# Side-chain preferences of an antibody Fv against an MmcQ/YjbR protein

The binder, an antibody Fv, covers a surface of loops and strands on a bacterial MmcQ/YjbR family DNA-binding protein, where lysines lie among aromatic and aliphatic side chains. All structures and effects on binding described here are computed, not measured.

Target: MNYDSLCKYLEAKPDSRRDMPFGADTLVFKVMGKIFALVAWQADPLTVNLKVDPVEALFLRKQYPAVMAGYHMNKKHWNTVTLDGSIPDAEIQRMIDDSYGLVVKGLSKAQQDRLRMMGWMDDEA

Starting Fv: VH: QITLKESGPTLVKPTQTLTLTCTVSGFSLDEANINWIRQPPGKALEWLGVIADIFGTQYNAAFMSRLTITKDNSKNQVVLTMNNMDPVDTATYYCARSDTGDFFDYLDYWGQGTLVTVSS VL: DIQMTQSPSSLSASVGDRVTITCKASQDIYANLAWYQQKPGKAPKLLIYDASTRDTGVPDRFSGSGYGTDFTFTISSLQPEDIATYFCQQELSIKTTFGQGTKLEIK

This is the structural model for those sequences.
């Protein structure tokens, strides 16, 4: 997954807003004002920080050498994913979906309802 | 058991540099951002800045020419340095934490504060 | 920067009264607003975050509501220990800003 495809996928999330609040090195993606992804867009290879369930975080770090504890983030809830080609795009997209979903589930019920009206798919059918 | 404590001089002369240390316990500085806020006697809270490595150190524009915030994770310390102090800078100085997770930017734990008086 | 405007600046009420304080943001902040209580001579204490979520251990008489730019903080039945100054804070930007405060006194 490259910069353009990563940004396109992140921007396609319901009500996704991008920002550079900390200068030019970090691109931030938010939903309802809460961060769900951070991209070190000038890094080579590219990295993205994603929110993750603590148990899943440890599993992913064992499964993929390119997944590490979140740099400068709460290490229980964030992973840093290096986009060096070792992780399939579908897996990266799933990690993004999970990060977005975790952030949205922490929002108020009213905010979640608004996101459902914008196309957010709750993973409970 | 989460605590923050401000320490440093309580009296500073005009033009001098103030250095305050926030010592934290019960959490790692990797898990939270540390904000500095001041309150002049009888007045509103003024946010000074925050240190968050991935987001960079951010300062209130009104103070950014005089402020430096640094941290030492191994000592569990955050240091505020404010140059060229003036009597109008007399205030209680607080450090307070915000979570780097879902709820950063609200301040869930505050230090007790330290009054800094700037006078001749 | 996001400006936060509180009203009233001061308020006097009797024990048992319902107290309402408002906070207005200069731009849409969604539900990204916190409320703090500061008792005389003490550090502020977080009461409410995300506009309506009470922090752990905060009594049920304290509540918050609002979305977008207009927010309300309510004490349903004022108690003597509620004498304090109350502040709102926007949570949207890491460069955070506070309202000017509302001083609450008991008649």
């Amino acid at each position: 997954m490259n910069y353009d495809s990563l940004c396109k996928y992140l921007e396609a999330k319901p009500d996704s807003r991008r920002d550079m609040p900390f200068g030019a090195d970090t691109l931030v993606f938010k939903v309802m004002g809460k961060i769900f992804a951070l991209v070190a867009w000038q890094a080579d290879p590219l990295t993205v920080n994603l929110k993750v369930d603590p148990v899943e975080a440890l599993f992913l770090r064992k499964q993929y050498p390119a997944v590490m504890a979140g740099y400068h983030m709460n290490k229980k809830h964030w992973n840093t994913v290096t986009l060096d080609g070792s992780i399939p795009d579908a897996e990266i997209q799933r990690m993004i979906d999970d990060s977005y979903g975790l952030v949205v589930k922490g929002l108020s019920k009213a905010q979640q309802d608004r996101l459902r009206m914008m196309g957010w798919m709750d993973d409970e059918a | 058991q989460i605590t923050l404590k401000e320490s440093g001089p309580t009296l500073v002369k005009p033009t001098q540099t103030l250095t305050l240390t926030c010592t934290v316990s019960g959490f790692s500085l990797d898990e939270a951002n540390i904000n500095w806020i001041r309150q002049p006697p009888g007045k509103a809270l003024e946010w000074l800045g925050v240190i968050a490595d991935i987001f960079g150190t951010q300062y209130n524009a009104a103070f950014m020419s005089r402020l430096t915030i640094t941290k030492d994770n191994s000592k569990n310390q955050v240091v505020l340095t404010m140059n060229n102090m003036d009597p109008v800078d007399t205030a209680t100085y607080y450090c307070a934490r915000s979570d780097t997770g879902d709820f950063f930017d609200y301040l869930d734990y505050w230090g007790q504060g330290t009054l800094v008086t700037v006078s001749s | 920067d996001i400006q936060m405007t509180q009203s009233p600046s001061s308020l006097s009420a009797s024990v048992g009264d319902r107290v309402t304080i408002t906070c207005k943001a200069s731009q849409d902040i969604y539900a990204n607003l916190a409320w703090y209580q500061q008792k005389p001579g003490k550090a502020p204490k977080l009461l409410i975050y995300d506009a309506s979520t009470r922090d752990t251990g905060v009594p049920d008489r304290f509540s918050g509501s609002g979305y977008g730019t207009d927010f309300t903080f309510t004490i349903s039945s004022l108690q003597p220990e509620d004498i304090a100054t109350y502040f709102c804070q926007q949570e949207l930007s890491i460069k955070t800003t506070f309202g000017q405060g509302t001083k609450l006194e008991i008649k």

Numbering is sequential along each chain. Binder residues are marked heavy or light; all others belong to the target. Each mutant is made from, and compared with, the best design so far, called the template.

## 1. Heavy 30 and 100

Changing heavy aspartate 30 to glutamate and heavy threonine 100 to tyrosine should make little difference to predicted binding. Both original residues only graze His72 and Met73. The glutamate makes no lasting contact and the tyrosine merely brushes Asn74, so the added bulk apparently goes unused. The template stays.

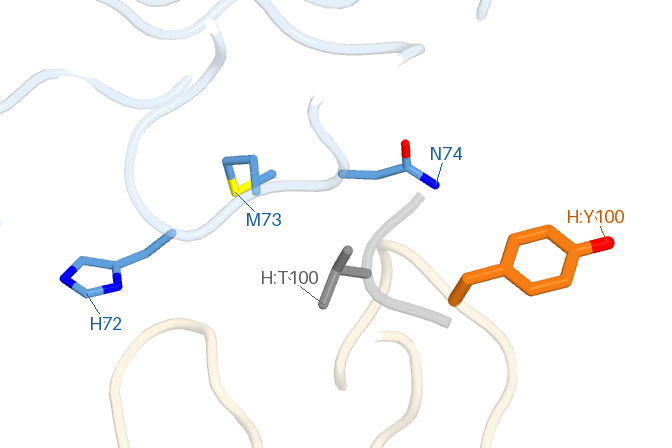
Heavy threonine 100 (gray) to tyrosine (orange), with target His72, Met73 and Asn74 in blue. Dashes in these pictures mark polar contacts in a single prediction; the text goes by what most predictions agree on, which may be fewer bonds.

## 2. Heavy 30, 53 and 56

The model suggests that changing heavy aspartate 30 to asparagine, heavy aspartate 53 to serine and heavy glycine 56 to arginine lowers affinity. Heavy Asp53 in CDR-H2 had hydrogen-bonded to His72, but the mutant cannot be placed reliably, leaving the cause unresolved. It is set aside.

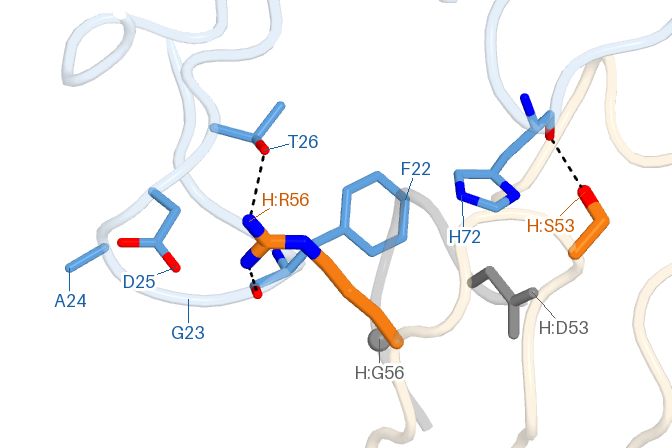
Heavy aspartate 53 to serine and glycine 56 to arginine, with target Phe22, Asp25 and His72.

## 3. Heavy 104

The heavy phenylalanine 104 to aspartate mutant is predicted to bind far better. This CDR-H3 position trades packing against Ile35 for a salt bridge with Lys34, suggesting that a complementary charge is worth more here than a hydrophobic ring. The substitution, tested alone, enters the template.

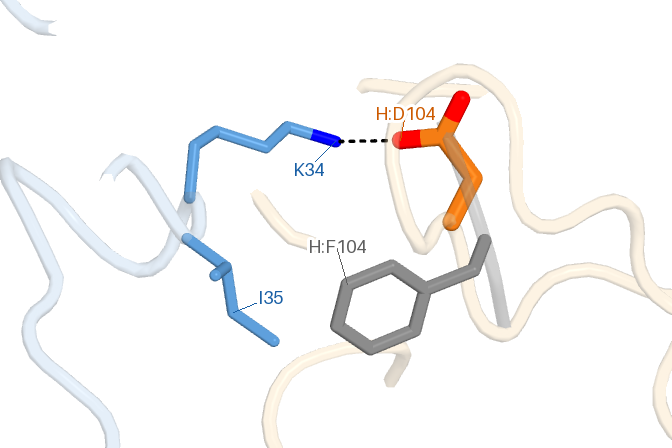
Heavy phenylalanine 104 to aspartate, with target Lys34 and Ile35.

## 4. Heavy 53 and 105

With heavy aspartate 53 changed to glycine and heavy aspartate 105 to phenylalanine, engagement is expected to be enhanced. Glycine retains little of the packing on His72, while phenylalanine skims Ile35 from a previously idle position. These slight contacts do not explain the gain, though shedding unpaired charges may help. Both substitutions are kept.

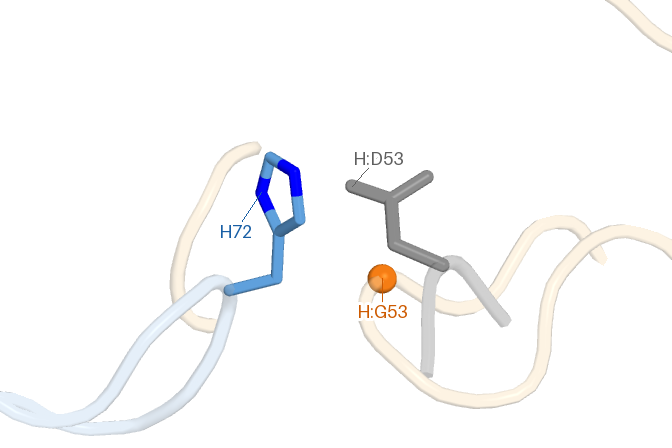
Heavy aspartate 53 to glycine, with target His72.

## 5. Heavy 31 and 53, light 30

Changing heavy glutamate 31 to tyrosine, heavy glycine 53 to serine and light tyrosine 30 to glutamate should make modelled binding much weaker. In the template, heavy Glu31 lies along Met73, Asn74 and Lys75, and light Tyr30 covers Met32 and Gly33. Disturbing both patches may be why no dependable pose emerges. The template stands.

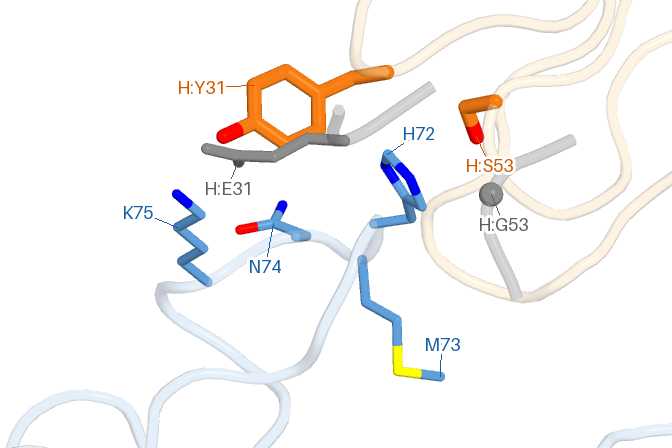
Heavy glutamate 31 to tyrosine and glycine 53 to serine, with target His72 through Lys75.

## 6. Heavy 53, light 30

The model suggests that changing heavy glycine 53 to glutamine and light tyrosine 30 to phenylalanine leaves affinity far lower. Glutamine rests against His72, and phenylalanine adds Arg17 to the tyrosine's contacts. However, heavy Asp30 loses its hydrogen bond to His72 and salt bridge with Lys75, which may outweigh the extra packing. Neither substitution is kept.

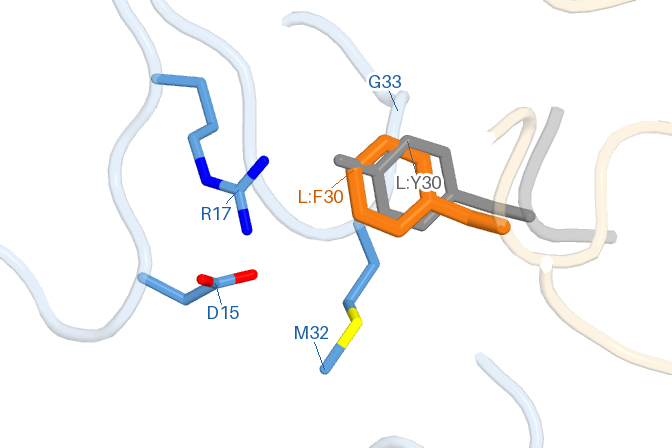
Light tyrosine 30 to phenylalanine, with target Arg17, Met32 and Gly33.

## 7. Heavy 54, 55 and 104

The mutant combining heavy isoleucine 54 to alanine, heavy phenylalanine 55 to leucine and heavy aspartate 104 to glutamate is predicted to bind worse. Glutamate preserves the Lys34 salt bridge, but alanine scarcely reaches Met73, and leucine keeps Phe22 while losing Leu38. Reduced hydrophobic coverage by CDR-H2 is a plausible cause. The template is unchanged.

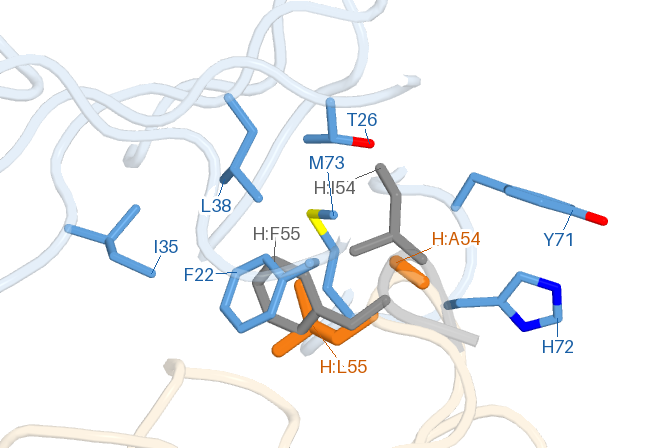
Heavy isoleucine 54 to alanine and phenylalanine 55 to leucine, with target Phe22, Leu38 and Met73.

## 8. Heavy 31, 100 and 101

If the binder takes on heavy glutamate 31 to aspartate, heavy threonine 100 to asparagine and heavy glycine 101 to aspartate, predicted engagement is impaired. Heavy Asp101 gains a hydrogen bond to His77, but heavy Asn100 lacks threonine's backbone bond to Trp78. Heavy Asp31, one methylene shorter than glutamate, seems unable to reach the Lys75 backbone. The mutant is dropped.

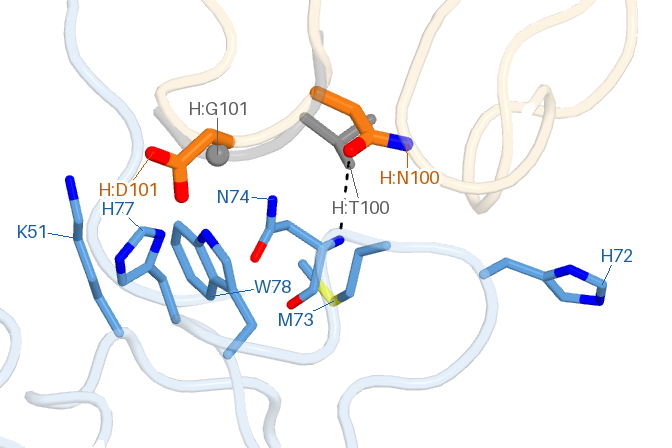
Heavy glycine 101 to aspartate and threonine 100 to asparagine, with target Asn74, His77 and Trp78.

## 9. Heavy 31, light 94

Changing heavy glutamate 31 to histidine and light isoleucine 94 to arginine should make computed binding much weaker. Arginine still meets Phe22, but histidine gives up the hold on Met73 through Lys75. The pose shifts and heavy Asp30 loses its polar contacts, suggesting a loosened CDR-H1. The template remains.

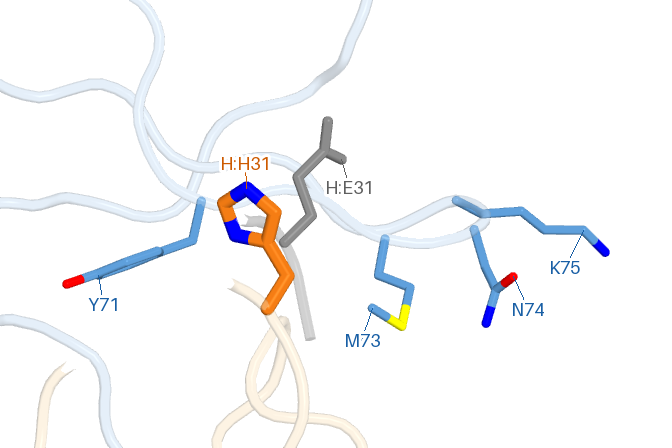
Heavy glutamate 31 to histidine, with target Tyr71, Met73, Asn74 and Lys75.

## 10. Heavy 53 and 55

The model suggests that changing heavy glycine 53 to histidine and heavy phenylalanine 55 to proline lowers affinity sharply. Histidine reaches Phe22 and the His72 backbone, while proline abandons Phe22 and Leu38 for His72. Heavy Glu31 also releases Lys75. Proline removes an aromatic ring and may distort CDR-H2. Neither substitution is retained.

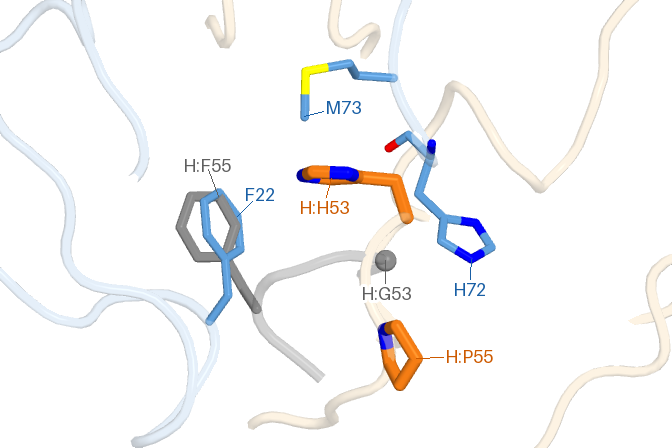
Heavy phenylalanine 55 to proline and glycine 53 to histidine, with target Phe22, His72 and Met73 and the old binder laid onto the new pose.

## 11. Heavy 33 and 101

The mutant pairing heavy asparagine 33 to phenylalanine with heavy glycine 101 to isoleucine is predicted to bind better. Phenylalanine meets Phe22 where asparagine had no stable partner. Isoleucine keeps the backbone bond to Trp78 and adds packing against Asn74 and His77. Either or both may help by burying more surface, and both join the template.

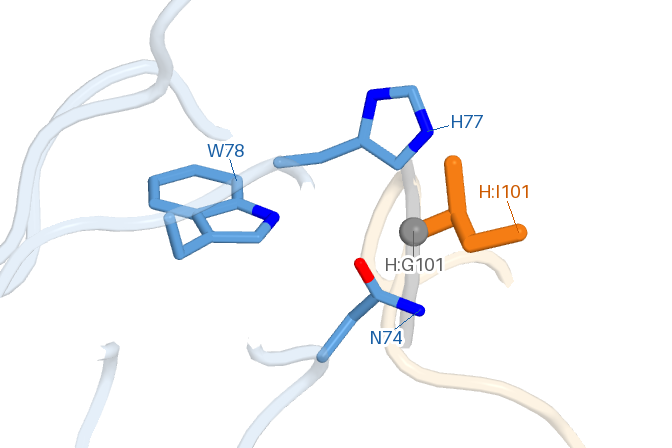
Heavy glycine 101 to isoleucine, with target Asn74, His77 and Trp78.

## 12. Light 32, 91 and 95

With light asparagine 32 changed to valine, light glutamate 91 to serine and light lysine 95 to arginine, engagement is expected to be enhanced. The first two surrender a hydrogen bond and a salt bridge to Lys34, and the third has no steady contact before or after. The benefit may be indirect, since heavy Phe55, Gln58 and Phe103 gain contacts with target His72, Pro21 and Phe22, respectively. All three substitutions are carried forward.

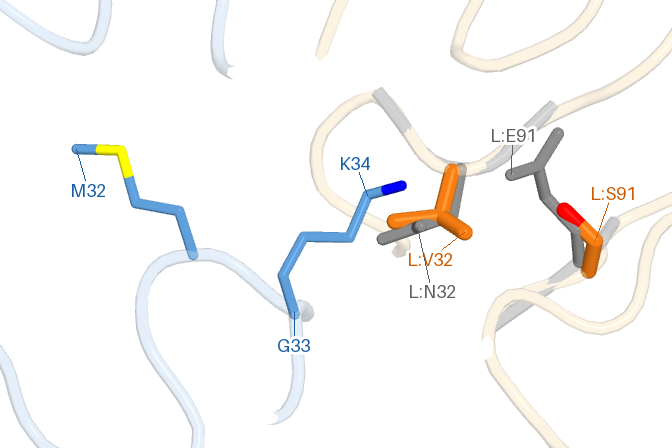
Light asparagine 32 to valine and glutamate 91 to serine, with target Met32, Gly33 and Lys34.

## 13. Heavy 53

Changing heavy glycine 53 to asparagine should leave predicted binding about the same. Asparagine hydrogen-bonds to the His72 backbone, but heavy Ile54 and heavy Phe55 each lose a contact with that histidine. Gain and loss appear to cancel, and the template keeps glycine.

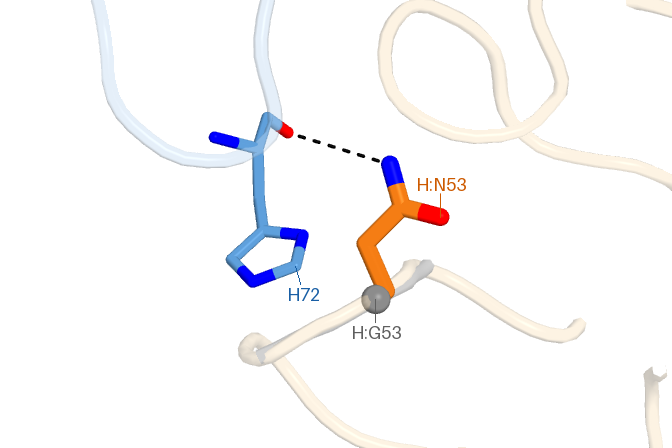
Heavy glycine 53 to asparagine, with target His72.

## 14. Heavy 55 and 101

The model suggests that changing heavy phenylalanine 55 to tyrosine and heavy isoleucine 101 to leucine leaves affinity lower. Tyrosine loses contact with His72, while leucine loses both Asn74 packing and a backbone bond to Lys51. The fit seems close enough for an added hydroxyl or a relocated branch to matter. Neither is adopted.

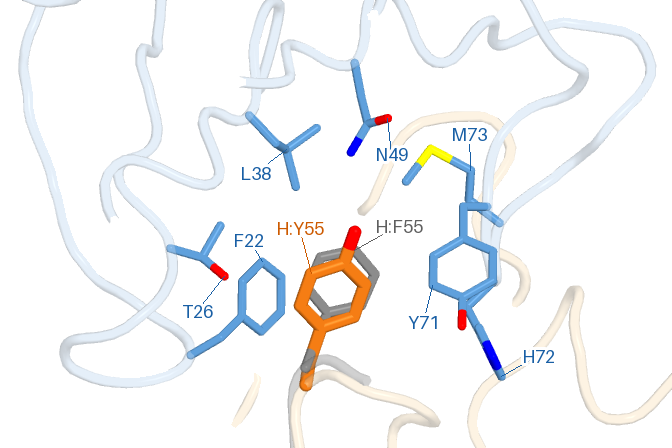
Heavy phenylalanine 55 to tyrosine, with target Phe22, Thr26, Leu38, His72 and Met73.

## 15. Heavy 101, light 29 and 32

The mutant combining heavy isoleucine 101 to proline, light isoleucine 29 to leucine and light valine 32 to asparagine is predicted to bind far worse. Light Asn32 restores hydrogen bonds to Met32 and Lys34, and light position 29 stays out of contact. Proline, which constrains the backbone and lacks an amide hydrogen, loses the Lys51 bond and His77 packing, while heavy Glu31 releases Met73 and Lys75. These losses probably dominate, and the template stands.

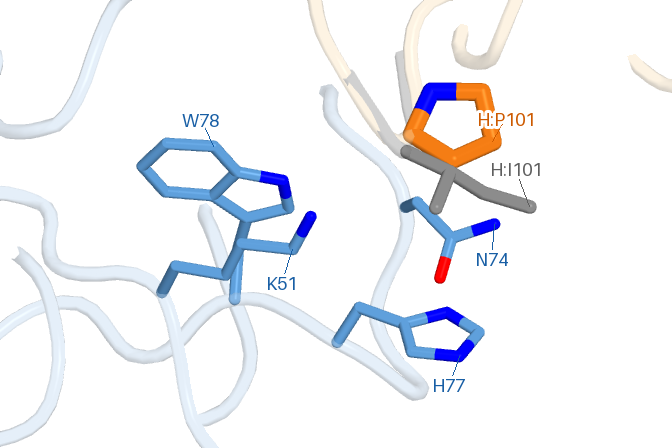
Heavy isoleucine 101 to proline, with target Lys51, Asn74, His77 and Trp78.

## What the target asks of a binder

Mutant 12, which also carries the substitutions of mutants 3, 4 and 11, ranks highest. Its interface is confidently modelled, and it is predicted to bind far better than the starting Fv.

Final Fv: VH: QITLKESGPTLVKPTQTLTLTCTVSGFSLDEAFINWIRQPPGKALEWLGVIAGIFGTQYNAAFMSRLTITKDNSKNQVVLTMNNMDPVDTATYYCARSDTIDFDFYLDYWGQGTLVTVSS VL: DIQMTQSPSSLSASVGDRVTITCKASQDIYAVLAWYQQKPGKAPKLLIYDASTRDTGVPDRFSGSGYGTDFTFTISSLQPEDIATYFCQQSLSIRTTFGQGTKLEIK

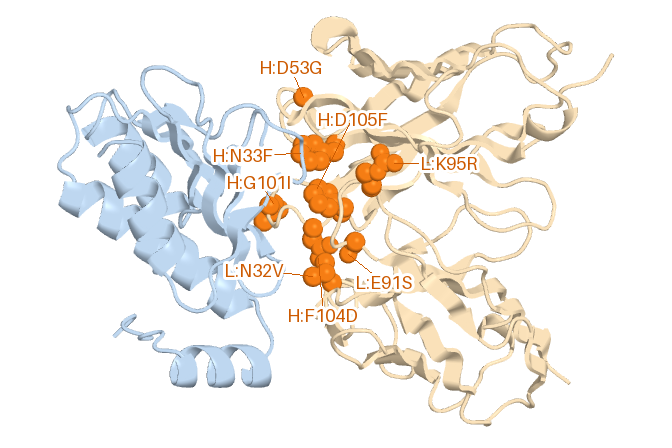
The final complex, with the target pale blue, the binder pale orange and side chains differing from the start as orange spheres.

The predictions favor carboxylates facing the target's lysines: heavy Asp104 and light Asp50 at Lys34, and heavy Asp102 at Lys51. Only heavy Asp104 has its benefit isolated, and light Glu91 appears dispensable. Around Phe22 they favor hydrophobic side chains, namely phenylalanines at heavy 33, 55, 103 and 105 and isoleucine at light 94. The stretch from Tyr71 to Trp78 is held by the long, acidic heavy Glu31, the branched heavy Ile54, Thr100 and Ile101, and the backbone of heavy Asp30. Light Tyr30 covers Met32 and Gly33, and heavy 53 accepts glycine or asparagine.

The predictions disfavor replacing heavy Glu31 or heavy Phe55, placing glutamine or histidine at heavy 53, and putting proline or leucine at heavy 101, although each warning rests on combined substitutions. Above all, they discourage adding contacts at the expense of the existing hold on the target's His72 to Lys75 loop.